# Side-chain swaps in a minibinder against TadE

The target was the pilus biosynthesis protein TadE from Micrococcales.

Target sequence: MLFAAVLQLTIVLHVRNTLVDSAAEGARYGALVGHAPSDGAQRSRELIGQSLSSTYAQGVTAGHTTLDGLEVVEIEVVAPLPLVGLVGPAGTLTVRGHALVEEP

Starting binder: SNNRERKAELRQRLEELKEYFAENGDDDLEEIVDLAFEVLDMANDDEEEILDVVENAIEVLEA

In silico complex, binder last:
């Protein structure tokens, strides 16, 4: 049981950290001059698919929002909580990445 | 919300386990407690299933 618990904790941390990094990259890309938030979402999906699998890339959305009075690109990733065999409930992980919108 | 209270309860259980394993010199088990703290801290308030993962790990450590 202890090995399965450790594996479950490790995998959850690994997947979440990967999603955070991918959302941050997508937000930065979507915030560049000449790009839209949807471009950032596609970038995030590509990174998630390369790093993990397409299973984790199905819930990526993007848009503009305001953070502390500044316009930002927001990438939101809602992905399945990784299950390890007989341990862990079904569920989801949610992460968000932000980048300031660049102006020409 | 109930999830904020649940997070506080799980944190207290992890703190007690960490103290217990530290006093007993169980360094490997203390490291596992630290891993569970990281998972708990990453959980958004509306992500009950992550709290279930943390609680399952706590129950294994308490056995």
């Amino acid at each position: 049981m202890l090995f399965a618990a450790v594996l479950q904790l490790t995998i959850v941390l690994h997947v979440r950290n990967t999603l955070v990094d991918s959302a941050a990259e997508g937000a930065r890309y979507g915030a560049l001059v000449g790009h839209a938030p949807s471009d950032g979402a596609q970038r995030s999906r590509e990174l998630i698919g390369q790093s993990l699998s397409s299973t984790y890339a199905q819930g990526v959305t993007a848009g503009h929002t305001t953070l502390d009075g500044l316009e930002v690109v927001e990438i939101e990733v809602v992905a399945p909580l990784p299950l390890v065999g007989l341990v862990g409930p079904a569920g989801t992980l949610t992460v968000r990445g932000h980048a300031l919108v660049e102006e020409p | 919300s109930n999830n904020r209270e649940r997070k506080a309860e799980l944190r207290q259980r992890l703190e007690e386990l960490k103290e217990y394993f530290a006093e007993n010199g169980d360094d490997d088990l203390e490291e596992i407690v630290d891993l569970a703290f990281e998972v708990l801290d990453m959980a958004n308030d509306d992500e009950e299933e992550i709290l279930d993962v943390v609680e399952n790990a706590i129950e294994v450590l308490e056995a």

Every structure and binding outcome here was predicted from a model of the interface, not measured.

## 1. L35V, N44R, D52E

Binder L35 lay against target L9, loop residue N44 hydrogen-bonded to the backbone of target T94, and D52 grazed target P89. The mutant's predicted affinity was lower than that of its parent, the starting design. It had no reliable pose. A shorter side chain at 35 or a disturbed loop bond may have been responsible.

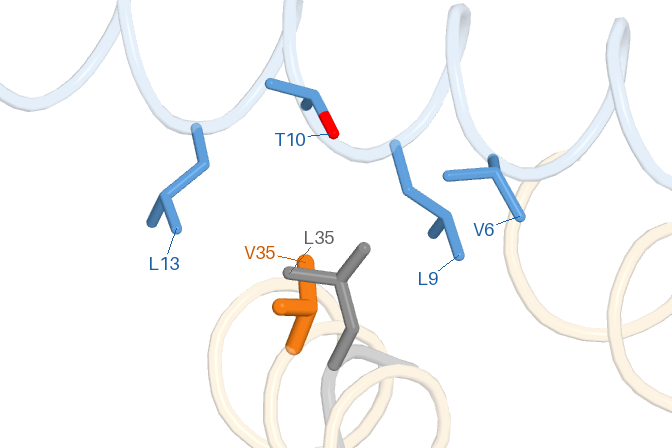
L35V near target V6, L9, T10 and L13, with the old side chain gray, the new one orange and target residues blue. In every panel, a dashed line is a polar contact in that particular model; the text follows the consensus of the predictions, so the two can differ.

## 2. A57K

A57, in binder helix 3, rested on target L9. With this swap, the binder was expected to bind worse than the parent. Its placement became uncertain, perhaps because a long, charged lysine fitted poorly against leucine.

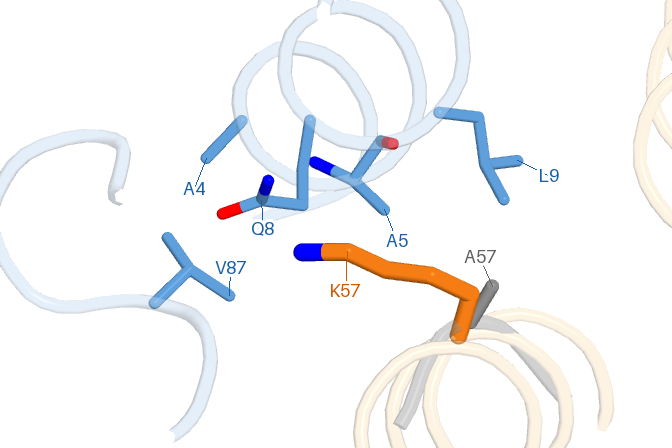
A57K laid onto the parent's pose, near target A5, Q8 and L9.

## 3. L61W

L61, near the end of binder helix 3, only brushed target L2. Carrying L61W, the modelled complex appeared less stable than the parent's. No clear pose emerged, and the indole ring may have been too bulky.

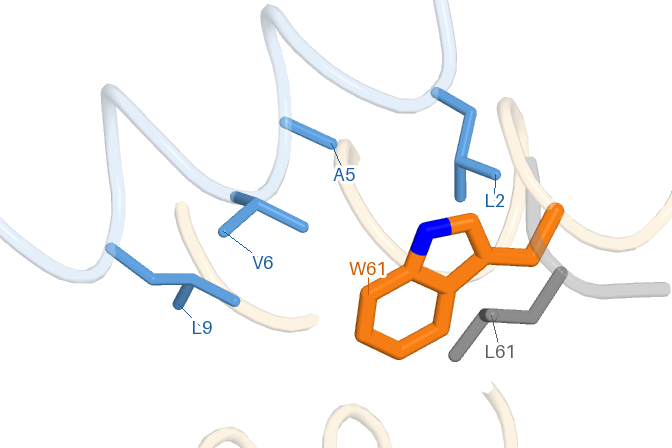
L61W with target L2, A5, V6 and L9.

## 4. E49G

E49, in binder helix 3, sat against target G91. Predicted affinity went up, and the mutant became the parent. G49 only skimmed target L81, but binder E47 gained a salt bridge to target R16. Removing a charged side chain may have let this region settle better against the target.

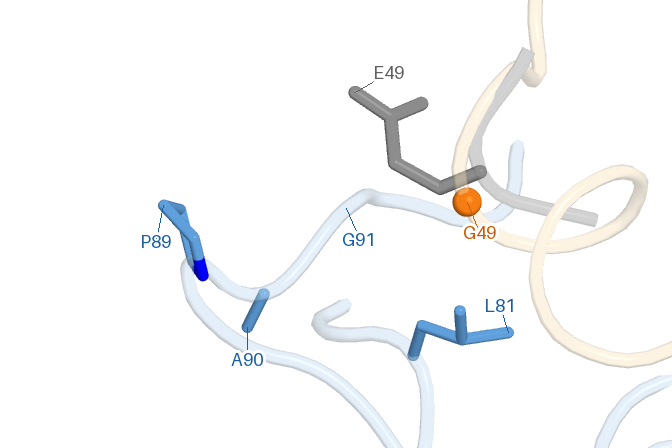
E49G with target L81, P89, A90 and G91.

## 5. L35I, V53I, A57I

Binder L35 and A57 both touched target L9, while V53 met target Q8. The predicted outcome was a large loss of affinity relative to the parent. The mutant could not be placed reliably. The β-branched isoleucines may have fitted poorly around the target helix, though no single swap could be blamed.

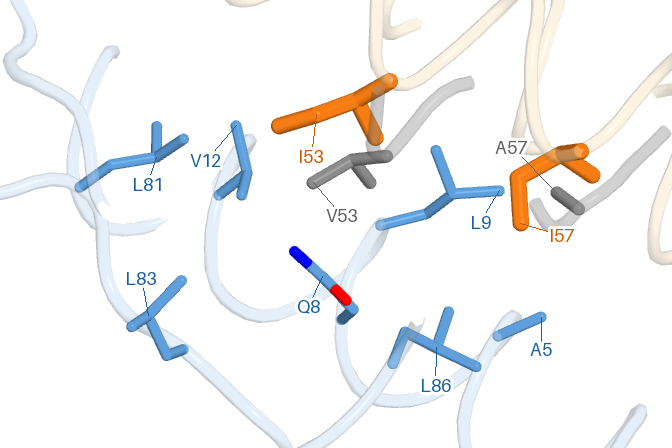
V53I and A57I with target A5, Q8, L9, V12 and L81.

## 6. E48D

E48, in binder helix 3, had no lasting target contact. For this binder, E48D was predicted to be roughly neutral, and the parent was kept. D48 made no lasting contact either, so shortening the side chain while keeping its charge probably mattered little.

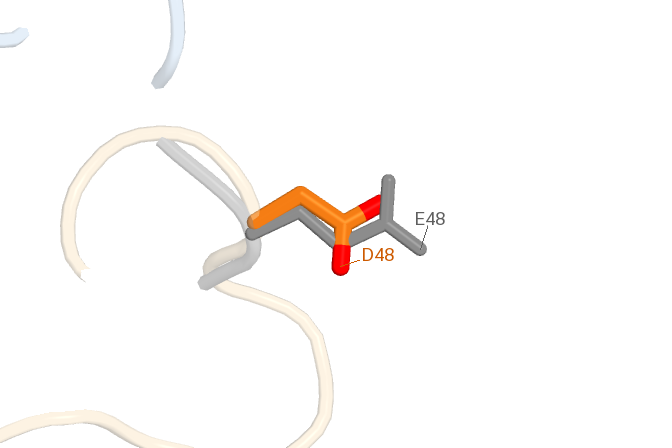
E48D, with no target residue close enough to draw.

## 7. N44E, E47Q, I50L

Binder N44 and E47 hydrogen-bonded to the backbone of target T94. E47 also paired with target R16, and I50 leaned on target L93. Predicted affinity was far lower than the parent's, with no dependable pose. Changing both polar loop contacts along with a hydrophobic neighbour may have unsettled this edge of the interface.

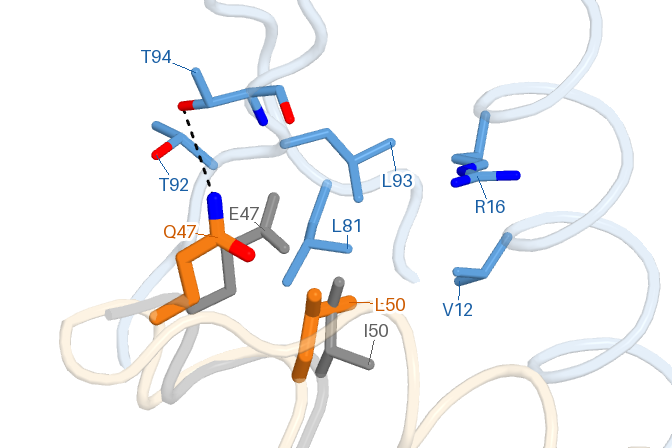
E47Q and I50L with target R16, L81, T92, L93 and T94.

## 8. I32K, G49I, A57I

I32, in binder helix 2, covered target L2 and V6. G49 grazed target L81, and A57 met target L9. With these swaps, binding was expected to be far worse than the parent's. The pose was unresolved. Plausible causes were a charge on a hydrophobic patch and added bulk at two small positions.

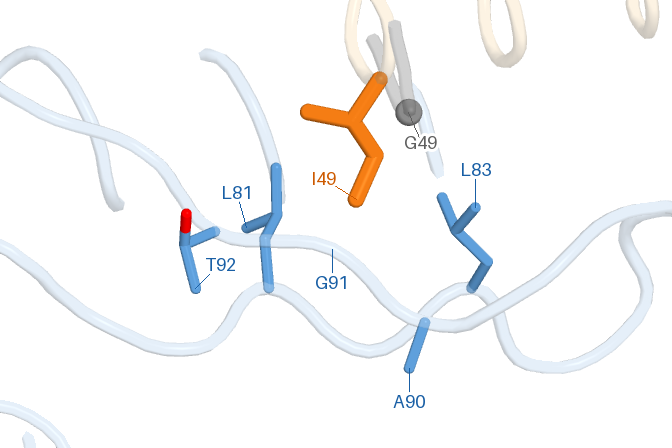
G49I with target L81, L83, A90, G91 and T92.

## 9. V39Y, E47N, N56W

V39, in binder helix 2, touched target L9, and E47 linked to target R16 and T94. N56 had no persistent target partner. Carrying these swaps, the modelled complex appeared far less stable than the parent's and lacked a trustworthy pose. Tyrosine may have crowded the interface, while asparagine could not keep the salt bridge.

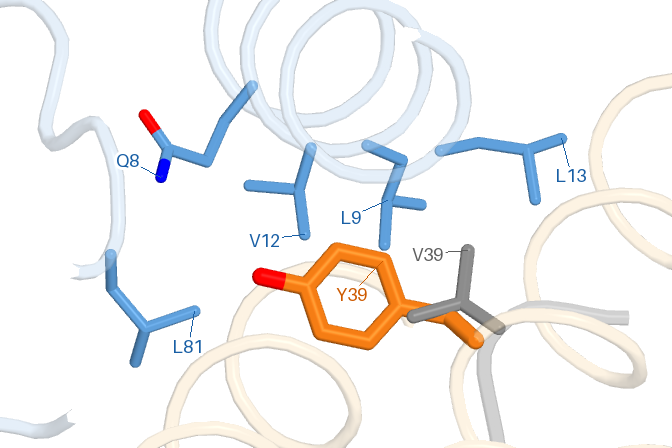
V39Y with target Q8, L9, V12, L13 and L81.

## 10. L35I, A57W

Binder L35 and A57 met target L9 from separate helices. Predicted affinity fell far below the parent's, and no convincing pose remained. Every mutant that enlarged A57 had fared worse, suggesting tight space there, though L35I may have contributed.

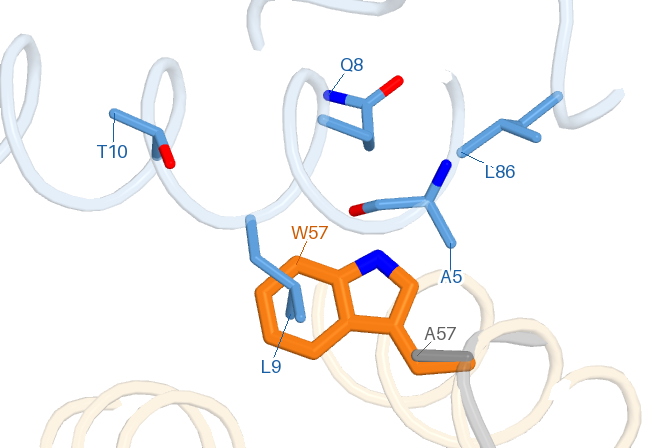
A57W laid onto the parent's pose, near target A5, Q8, L9 and L86.

## 11. L29K

L29, in binder helix 2, made only glancing contact with target L2. The predicted outcome was a gain of affinity, and the swap was carried forward. K29 settled against target L2, probably using its hydrocarbon stem while its charged tip stayed in solvent.

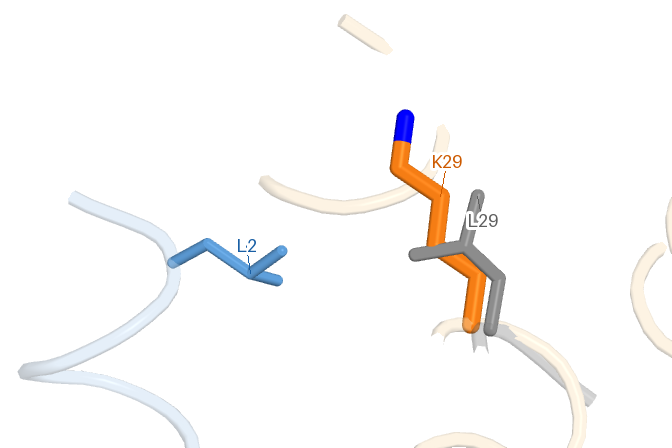
L29K with target L2.

## 12. N44E, V53I, V60A

Binder N44 bonded to the backbone of target T94. In helix 3, V53 touched target Q8 and V12, and V60 touched target M1, L2 and A5. Together the swaps were predicted to help binding, and all passed into the parent.

E44 lost the hydrogen bond and only brushed target R16 and T94. I53 contacted target Q8, L81 and L83, while A60 retained only target L2. Isoleucine's reach toward the leucines may have helped, but its effect was not isolated.

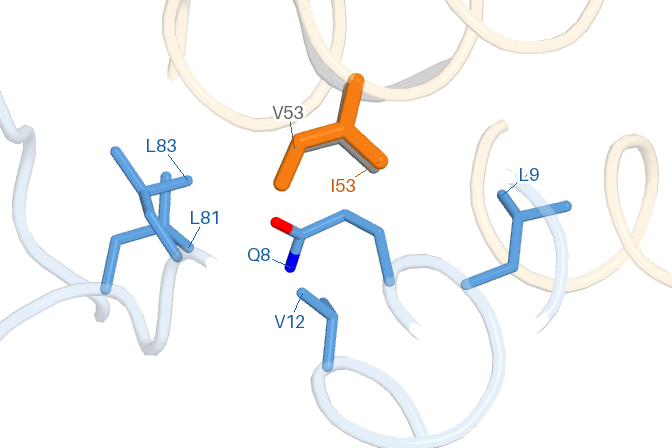
V53I with target Q8, L9, V12, L81 and L83.

## 13. Y20K

Y20, in binder helix 1, had no sustained target contact. Predicted affinity was similar to the parent's, and the swap was not kept. K20 also stayed off the interface. Binder K29 lost its packing against target L2, apparently at little cost.

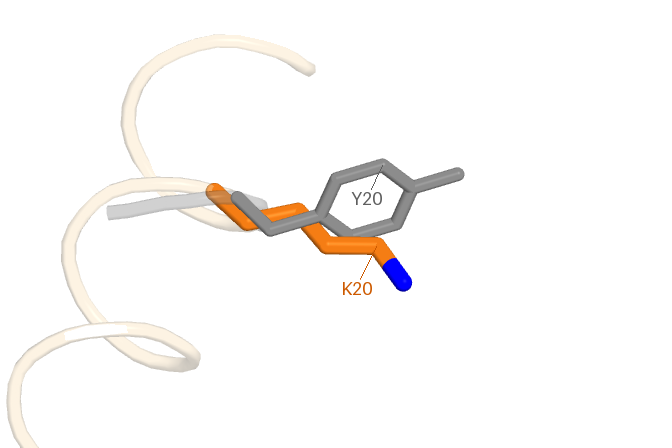
Y20K, with no target residue near enough to show.

## 14. L61G

In this parent, binder L61 nestled against target L2. With glycine there, binding was expected to be far worse. G61 scarcely reached target L2. The swap probably removed useful hydrophobic surface and may also have loosened the helix end.

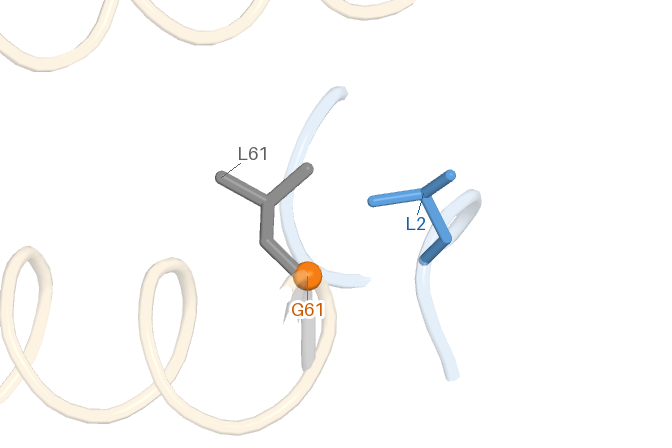
L61G with target L2.

## 15. I50Q, I53P, L61A

Along binder helix 3, I50 met target L93, I53 met target Q8, L81 and L83, and L61 met target L2. Carrying these swaps, the modelled complex appeared far less stable than the parent's. It had no well-defined pose. All three reduced hydrophobic surface, and proline probably distorted the helix.

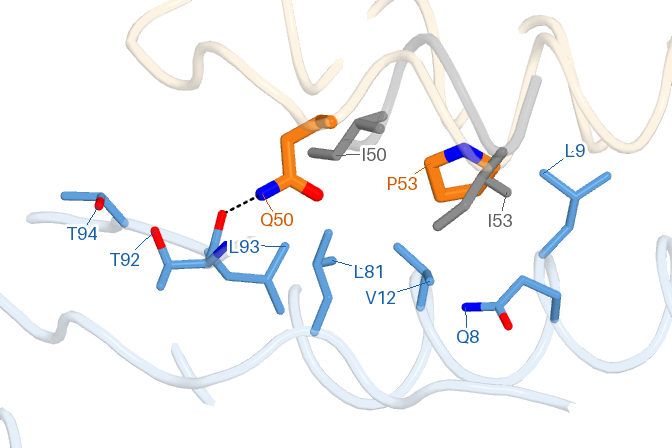
I53P and I50Q with target Q8, V12, L81 and L93.

## 16. E47Q, I50L

Binder E47 bonded to the backbone of target T94, and I50 rested on target L93. Predicted affinity went up, and the pair joined the parent.

Q47 hydrogen-bonded to target T94 and the backbone of target T92, and lay against target L93. L50 touched target L81 and L93. Binder L35 and V39 gained contact with target L13, and binder E38 formed a salt bridge to target R16. Binder K29, M42 and I53 lost their packing against target L2, L13 and L83, respectively.

Glutamine both donates and accepts hydrogen bonds, which may have suited the target strand. These swaps had fared badly with N44E in mutant 7, so their effect seemed to depend on the background, which now included L29K, V53I and V60A.

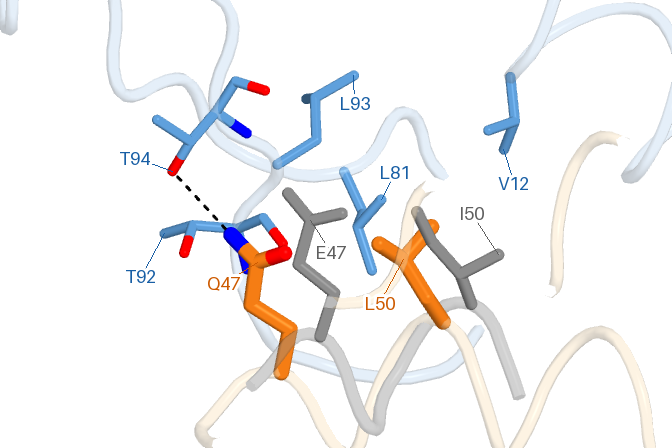
E47Q and I50L with target V12, L81, T92, L93 and T94.

## 17. N3F, E16D, N24E

None of these residues in binder helix 1 held a steady target contact. The predicted outcome was a loss of affinity, and the parent was kept. The new residues also stayed off the interface, yet binder E38 lost its salt bridge to target R16, and binder M42 and Q47 lost their packing against target L93. Direct contacts did not explain these distant changes.

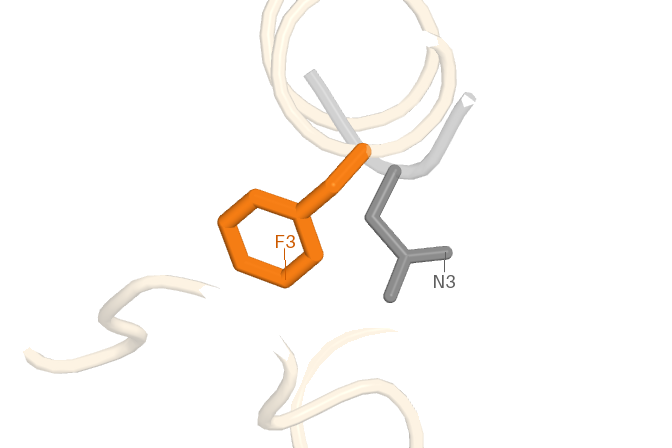
N3F, with no target residue within drawing range.

## The final design

Mutant 16 was the best overall, with far better predicted binding than the start. It carried L29K, N44E, E47Q, E49G, I50L, V53I and V60A, and its interface was modelled with confidence.

Final binder: SNNRERKAELRQRLEELKEYFAENGDDDKEEIVDLAFEVLDMAEDDQEGLLDIVENAIEALEA

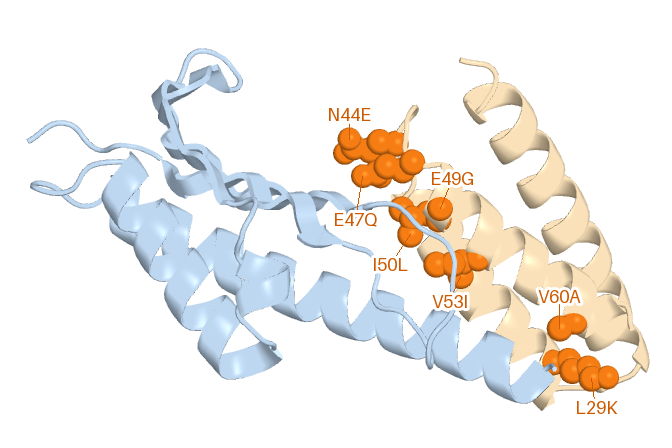
The final complex, with the target pale blue, the binder pale orange and side chains that differ from the start as orange spheres.

## What the predictions favored

The predictions favored a hydrophobic face against target L2, V6, L9, V12 and L13. Binder helix 2 supplied I32, L35, A36, V39 and M42. Helix 3 added small alanines at 57 and 60 and a leucine at 61, while its L50 and I53 extended the packing to target L81. Glycine at binder position 49 and lysine at 29 each improved predicted binding as single swaps.

At the polar edge, the best model placed binder Q47 along target T92 to T94, and the acidic binder residues E38 and E44 formed salt bridges with target R16 and R96, respectively.

The predictions disfavored enlarging binder A57 or replacing L61 with tryptophan or glycine. Mutants with charge at 32, β-branching at 35, an aromatic ring at 39 or proline at 53 also fared worse, though these swaps were only tried alongside others. Swaps away from the interface were not always harmless, and a combination disfavored in one parent could be favored in another.